Scientist: How does a nanobody cover exposed hydrophobic side chains on a helix and neighbouring strands while accommodating the charged groups among them? That is the problem at this site on the head-tail adaptor protein from Endozoicomonadaceae.

The target is: MNPGRLRHRITLQRFTKARNDFGEVIEEWEELGKCWAEVKPVNGKETFVAQQFVAQSTHEVWMRFRKDIKASDRVIDHHGNVLEIKTPIDIGGRGRQLKLLCRQVGF

The starting nanobody, numbered sequentially rather than by an antibody scheme, is: QVQLQESGGGLVQAGGSLRLSCAASGNIFSVKAMGWYRQAPGKEREFVAGILIDWTNYADSVKGRFTISRDNAKNTVYLQMNSLKPEDTAVYYCAAHDFLINKLYWGQGTQVTVSS

Co-folded model of the target and the binder:
């Protein structure tokens, strides 16, 4: 992976649902952290098979590999837009990259 | 480079079953999706079924009759085709997607013919 392409600062968030000491359900998007990434619109040409799997994907997010990201997580992009993570893809081999197939909330 | 080897096509009577196989070899580290397309004479190639990691998707016309599966140890994808109809007659192509370079690879195709 070319590190110079990871020029966008993103925030990763996870939805949490827990009970407090009073039995109330607390729901919120907690920050998992910030990282550098490349956020780009989906090009339908070479991602045709991916489009068939992940209908309505609007963006790809490229970042350094990490194993803790789940399909229920979301990205806040460098403009403040919310991108729901549909599929995290562990790009194997050399370079150790993670590719997130995402859908932008609200267009 | 990725090579795809299809097998399992043939002639079958309506209502019958076939199982297609597609083995992937070469530089497959970033090949995370595989699937099947088909092309009948005079028609455009159409999506049949695909598998991305553990996620599966099917064309409406085959849902409930076809099942896609993957054996990661063998780098092989399978298409179990049940309750076959004459309209399923086509050349079936294996496809594999390399997510690092966003490149789609195709097999040479295997003929499936369903007779009345």
């Amino acid at each position: 992976m070319n590190p110079g392409r990871l020029r966008h600062r993103i925030t990763l968030q996870r939805f949490t649902k827990a009970r407090n000491d009073f039995g109330e359900v607390i729901e919120e998007w907690e920050e998992l952290g910030k990282c550098w990434a490349e956020v780009k619109p989906v090009n339908g040409k070479e991602t045709f098979v991916a489009q068939q799997f992940v209908a309505q994907s609007t963006h790809e997010v490229w970042m350094r590999f990490r194993k803790d990201i789940k399909a229920s997580d979301r990205v806040i992009d460098h403009h403040g837009n919310v991108l729901e993570i549909k599929t995290p893809i562990d790009i194997g081999g050399r370079g150790r990259q993670l590719k997130l197939l995402c859908r932008q909330v609200g267009f | 480079q990725v090579q795809l080897q299809e097998s399992g096509g043939g002639l079958v009577q309506a209502g019958g079953s076939l199982r297609l196989s597609c083995a992937a070899s070469g530089n497959i580290f970033s090949v995370k999706a595989m699937g099947w397309y088909r092309q009948a004479p005079g028609k455009e190639r159409e999506f049949v079924a695909g598998i991305l990691i553990d996620w599966t998707n099917y064309a409406d016309s085959v849902k409930g009759r076809f099942t896609i599966s993957r054996d990661n140890a063998k780098n092989t994808v399978y298409l179990q085709m049940n309750s076959l109809k004459p309209e399923d007659t086509a050349v079936y192509y294996c496809a594999a997607h390399d997510f690092l370079i966003n490149k789609l690879y195709w097999g040479q195709g295997t003929q499936v013919t369903v007779s009345s």

Colleague: Every structure and binding verdict here comes from computation, not measurement. Each mutant is compared with the parent sequence, the best design up to that point.

Scientist: What does F99→N + N102→Y, in CDR3, do to the interaction?

Colleague: It is predicted to loosen it. Binder F99 rests on target A50 and I89, while binder N102 grazes target E46 and T47. The mutant has no reliable pose, so losing hydrophobic cover is only a possible cause.

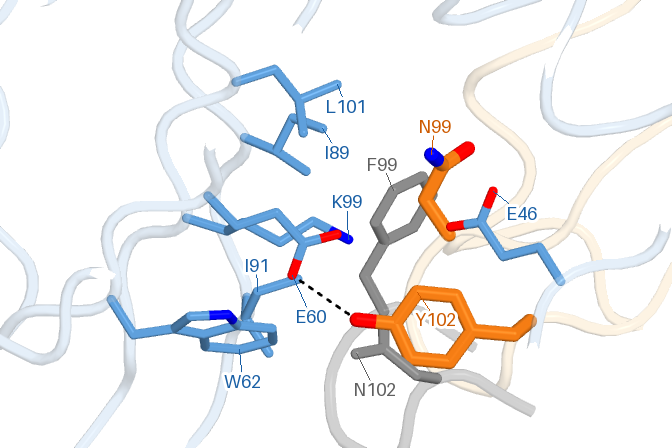
F99→N + N102→Y near target E46, I89 and K99, with old side chains gray, new ones orange and target residues blue. Dashes in these pictures mark polar contacts in a single prediction; the discussion ignores those that don't recur across predictions.

Scientist: Does S30→T + F99→Y retain less affinity than the parent sequence?

Colleague: Yes, less is predicted. Binder S30, in CDR1, has no stable contact to lose, and tyrosine adds a hydroxyl to a ring lying against nonpolar groups. That may be costly, but the mutant cannot be placed with confidence.

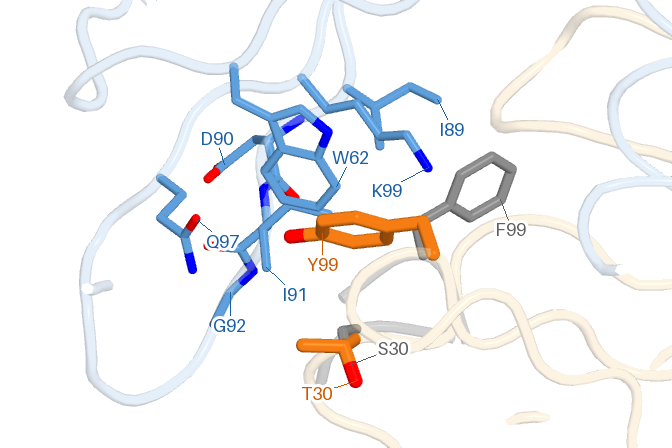
S30→T + F99→Y, laid onto the earlier pose, near target I89, I91 and G92.

Scientist: What happens to affinity with A33→S + L52→S + L104→I?

Colleague: Predicted affinity falls. In the parent sequence, CDR2's L52 meets target F53 and T87, CDR3's L104 covers target V49, and CDR1's A33 brushes it. The serines offer less nonpolar surface, though an uncertain pose leaves the cause open.

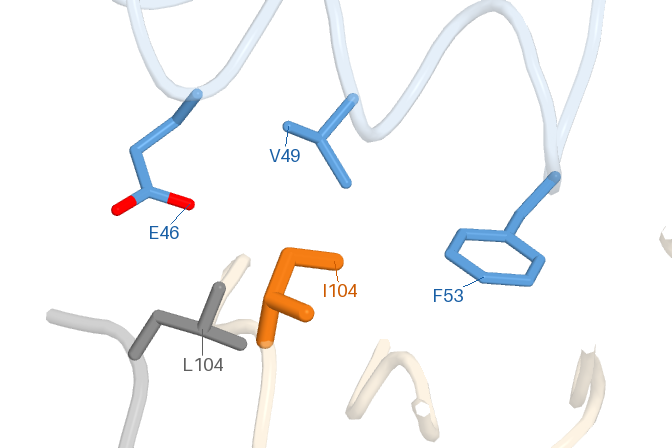
L104→I near target E46, V49 and F53.

Scientist: Would I53→L + W55→R + H97→M hurt binding?

Colleague: No, it should help greatly. In CDR2, W55 only skims the target, whereas R55 hydrogen-bonds to target T87 and the K86 backbone, and L53 stays as peripheral as I53. In CDR3, H97 lies against target T47, and M97 against A50. Binder L100 gains target W62 and binder N102 bonds to target E60, although binder Y37 and L52 lose some packing. The new hydrogen bonds plausibly contribute, but no replacement is isolated. This becomes the parent sequence.

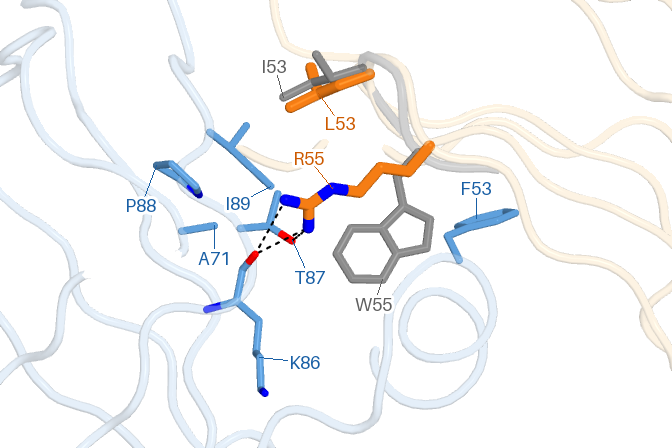
I53→L + W55→R near target K86, T87, P88 and I89.

Scientist: Does A95→I + I101→T, in CDR3, raise binding?

Colleague: It does in the prediction, and both are carried forward. Binder A95 makes no lasting contact, but isoleucine reaches target V49 and F53, even as framework Y37 loses a backbone hydrogen bond to that valine. Binder position 101 has no steady partner either way, so added hydrophobic packing is the likelier explanation.

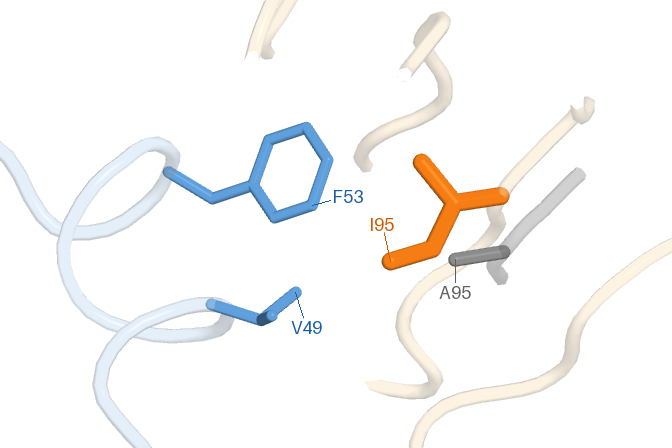
A95→I beside target V49 and F53.

Scientist: Does G35→A + F99→L bind less or more avidly?

Colleague: Much less avidly, by prediction. CDR1's A35 presses on target F53, which glycine hardly reaches. Binder L99 keeps target I89 and a backbone hydrogen bond to target K99, but loses the ring's packing against that lysine. Binder K32 also leaves target I89. Either crowding or lost cover could be responsible.

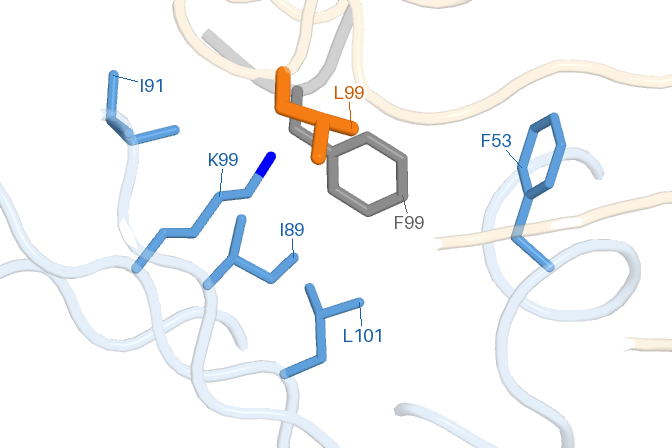
F99→L near target I89, K99 and L101.

Scientist: What does K32→V + R55→Y + F99→I do to the interaction?

Colleague: It loosens it sharply in the model. CDR1's K32 lays its long chain over target I89 and I91 and bonds to the D90 backbone, while valine merely brushes I89. Binder Y55 contacts target T87 without arginine's hydrogen bonds, and binder I99 loses packing on target K99. Any of these losses could matter.

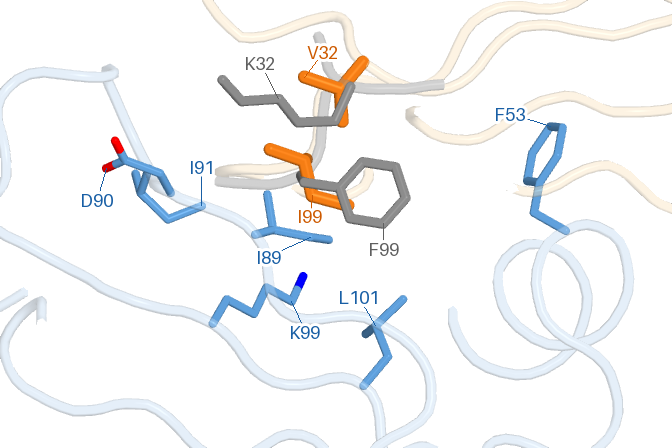
K32→V + F99→I near target I89, D90, I91 and K99.

Scientist: Does F29→L, in CDR1, retain less affinity?

Colleague: No, it is expected to retain about the same. Binder F29 spans target I91, G92 and G93, and leucine keeps only G92, so the ring's extra reach seems dispensable. The parent sequence keeps F29.

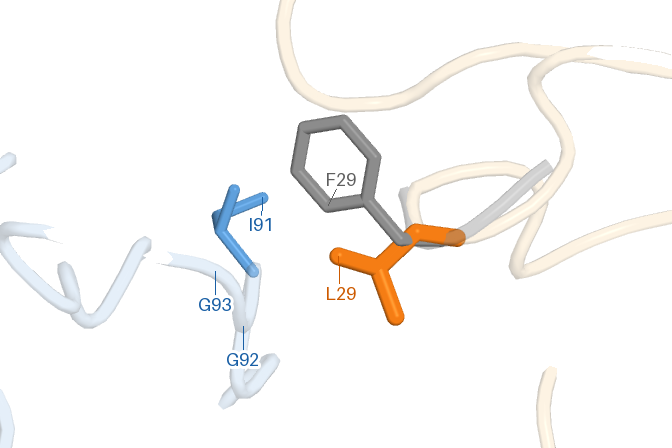
F29→L beside target I91, G92 and G93.

Scientist: What happens to affinity with F29→S + I95→A?

Colleague: Computed affinity falls. Binder S29 scarcely reaches target G92, A95 gives up target V49 and F53, and binder K32 loses target I91. This fits a useful role for I95, though the serine may share the cost.

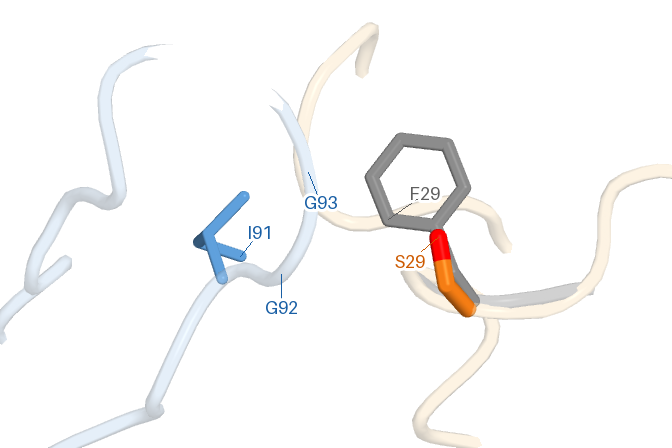
F29→S beside target I91, G92 and G93.

Scientist: Would A33→I + F99→E hurt binding?

Colleague: Yes, it's predicted to hurt. Binder residue 33 trades target F53 for V54. Binder E99 stays on target I89 and gains a salt bridge with target K99 and a hydrogen bond to Q51. Those may not repay the cost of stripping water from a carboxylate, or the isoleucine may fit poorly.

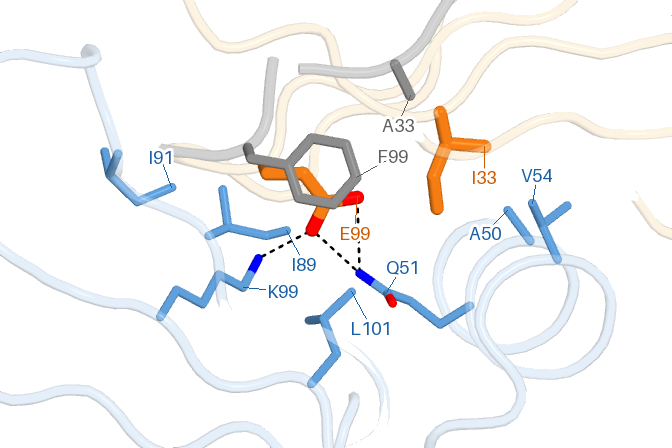
A33→I + F99→E near target Q51, V54, I89 and K99.

Scientist: Does L52→R raise binding?

Colleague: It doesn't; predicted binding drops steeply. Binder L52 now sits loosely among target F53, T87, I89 and L101. A long, charged side chain probably suits that mostly nonpolar space badly, but there is no dependable pose to show it.

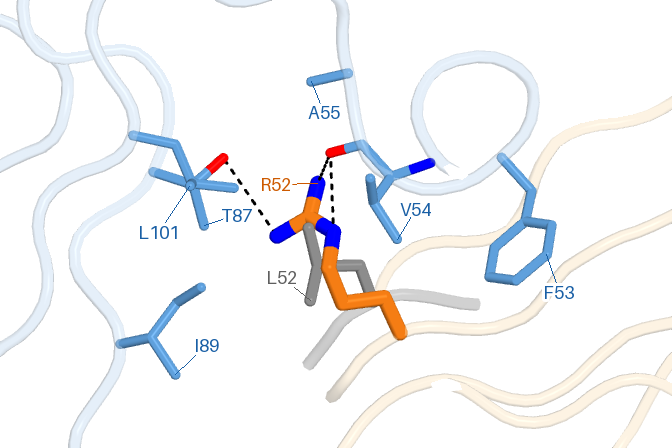
L52→R near target F53, T87, I89 and L101.

Scientist: Does S30→H + L52→Y bind less or more avidly?

Colleague: Far less avidly in the prediction, again without a trustworthy pose. Binder S30 only grazes target I91. Tyrosine, like arginine, is larger and more polar than leucine, so space at binder position 52 may be limited, though the histidine cannot be cleared.

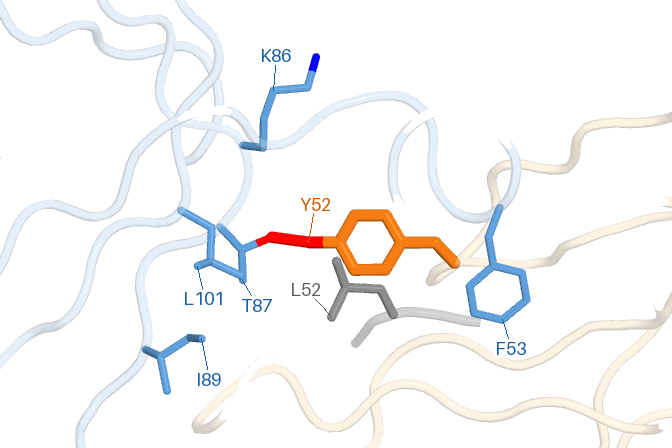
L52→Y near target F53, T87, I89 and L101.

Scientist: What does G50→M + N102→R do to the interaction?

Colleague: It is predicted to loosen it greatly. Binder N102 hydrogen-bonds to both target E60 and K99. Arginine forms salt bridges with target E46 and E60 but approaches the like charges of K40 and K99, so a neutral amide may suit this mixed patch better. CDR2's M50 also puts bulk against target F53, where glycine makes little contact.

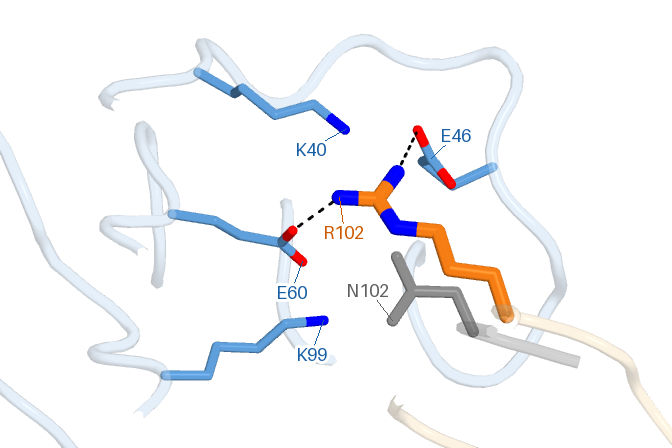
N102→R among target K40, E46, E60 and K99.

Scientist: Does F99→M + L100→W retain less affinity?

Colleague: Yes, the model gives it less. Binder W100 adds target M1 and Q97 to leucine's W62 and I91. However, binder M99 loses packing on target K99, and binder K32 loses target I91 and its bond to the D90 backbone. The wider contact apparently fails to compensate.

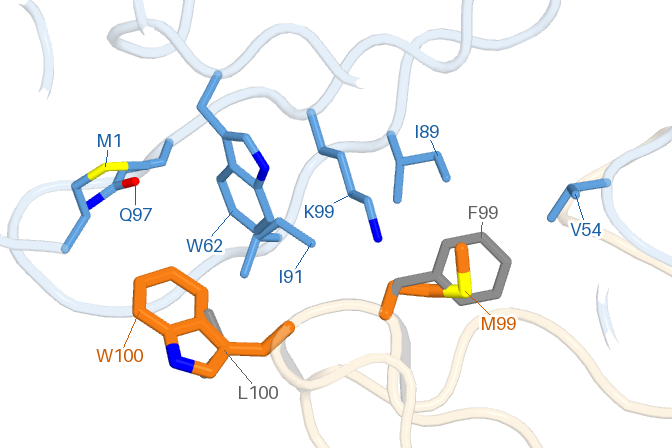
F99→M + L100→W near target M1, W62, I91 and K99.

Scientist: What happens to affinity with S30→N?

Colleague: Predicted affinity rises, and this becomes the parent sequence. Where serine brushes target I91, the longer asparagine hydrogen-bonds to the G92 backbone, probably anchoring CDR1. Binder Y37 regains its bond to target V49 and binder F99 reaches target V54, while binder F29 and K32 lose target G93 and I91 respectively.

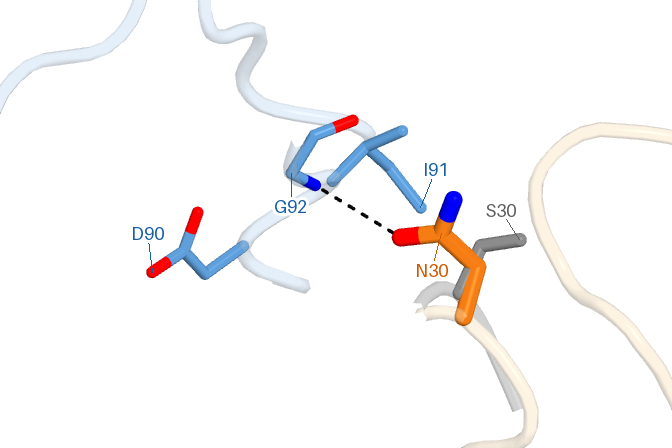
S30→N beside target D90, I91 and G92.

Scientist: Would F99→Y alone hurt binding?

Colleague: Yes, it's predicted to hurt badly. Tyrosine keeps target I89 and the backbone bond to target K99, but exchanges packing on V54 and K99 for L101. The added hydroxyl seems to shift the ring out of a snug, largely nonpolar seat.

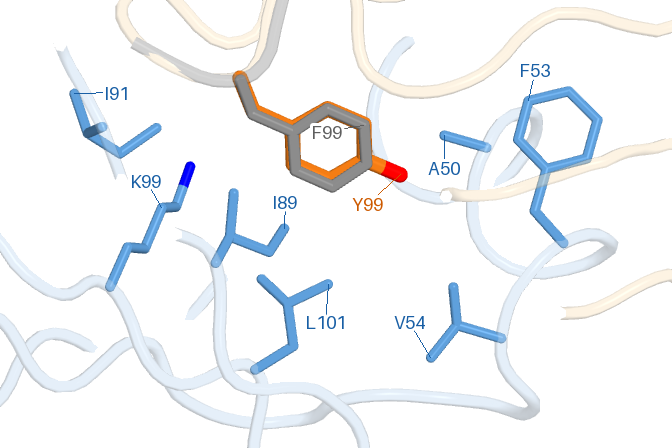
F99→Y near target V54, I89, K99 and L101.

Scientist: Does G35→Y + L104→N raise binding?

Colleague: It doesn't; modelled binding is much lower. Binder Y35 meets target V49 and F53, but binder I95 loses F53, F99 loses target V54, and Y37 loses its backbone bond, which suggests crowding. Binder N104 still touches target V49, now offering a polar amide in place of leucine's hydrocarbon.

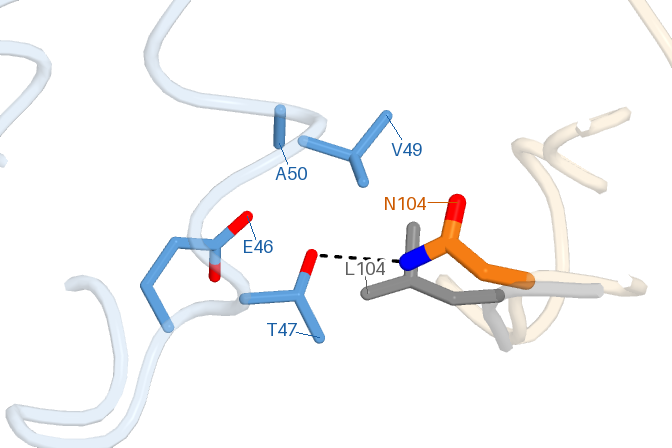
L104→N near target E46, V49 and A50.

Scientist: Does N30→D + L53→E + F99→T bind less or more avidly?

Colleague: Much less avidly, as computed. Binder D30 keeps the bond to target G92, and binder E53 moves closer to target T87. Binder T99 retains target I89 but loses packing on V54 and K99. The missing ring is a plausible cause, though the added negative charges may contribute.

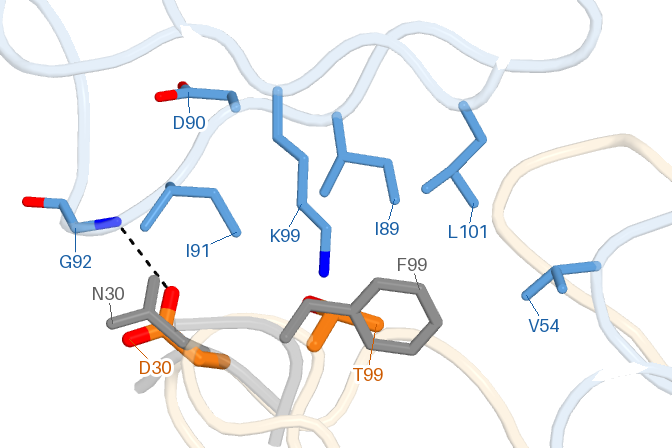
N30→D + F99→T near target V54, I89, G92 and K99.

Scientist: Which design comes out best overall?

Colleague: The one carrying S30→N + I53→L + W55→R + A95→I + H97→M + I101→T. It is predicted to bind far better than the start, with moderate confidence in its interface.

Its sequence is: QVQLQESGGGLVQAGGSLRLSCAASGNIFNVKAMGWYRQAPGKEREFVAGILLDRTNYADSVKGRFTISRDNAKNTVYLQMNSLKPEDTAVYYCIAMDFLTNKLYWGQGTQVTVSS

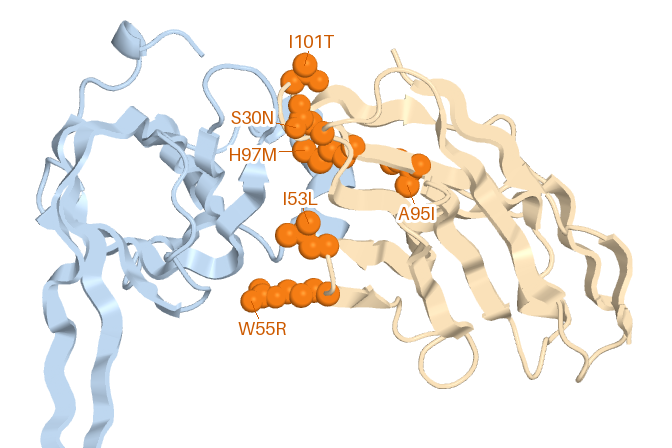
The final complex, target pale blue and binder pale orange, with side chains that differ from the start as orange spheres.

Scientist: So what does this target want from a binder?

Colleague: The predictions favor a fitted hydrophobic centre. Binder F99 covers target V54, I89 and K99, and every mutant replacing it fares worse, although only tyrosine is tried alone. Binder I95, M97 and L104 cover target F53, A50 and V49, while L100 meets target W62 and I91.

Around that centre, they favor well-placed hydrogen bonds: binder N30, K32 and R55 to the target backbone at G92, D90 and K86, and neutral N102 between target E60 and K99. Binder position 29 tolerates leucine.

They disfavor arginine at binder position 52 and, less certainly because other replacements come along, tyrosine there or anything larger than glycine at binder positions 35 and 50. Extra contacts and salt bridges do not guarantee better predicted binding.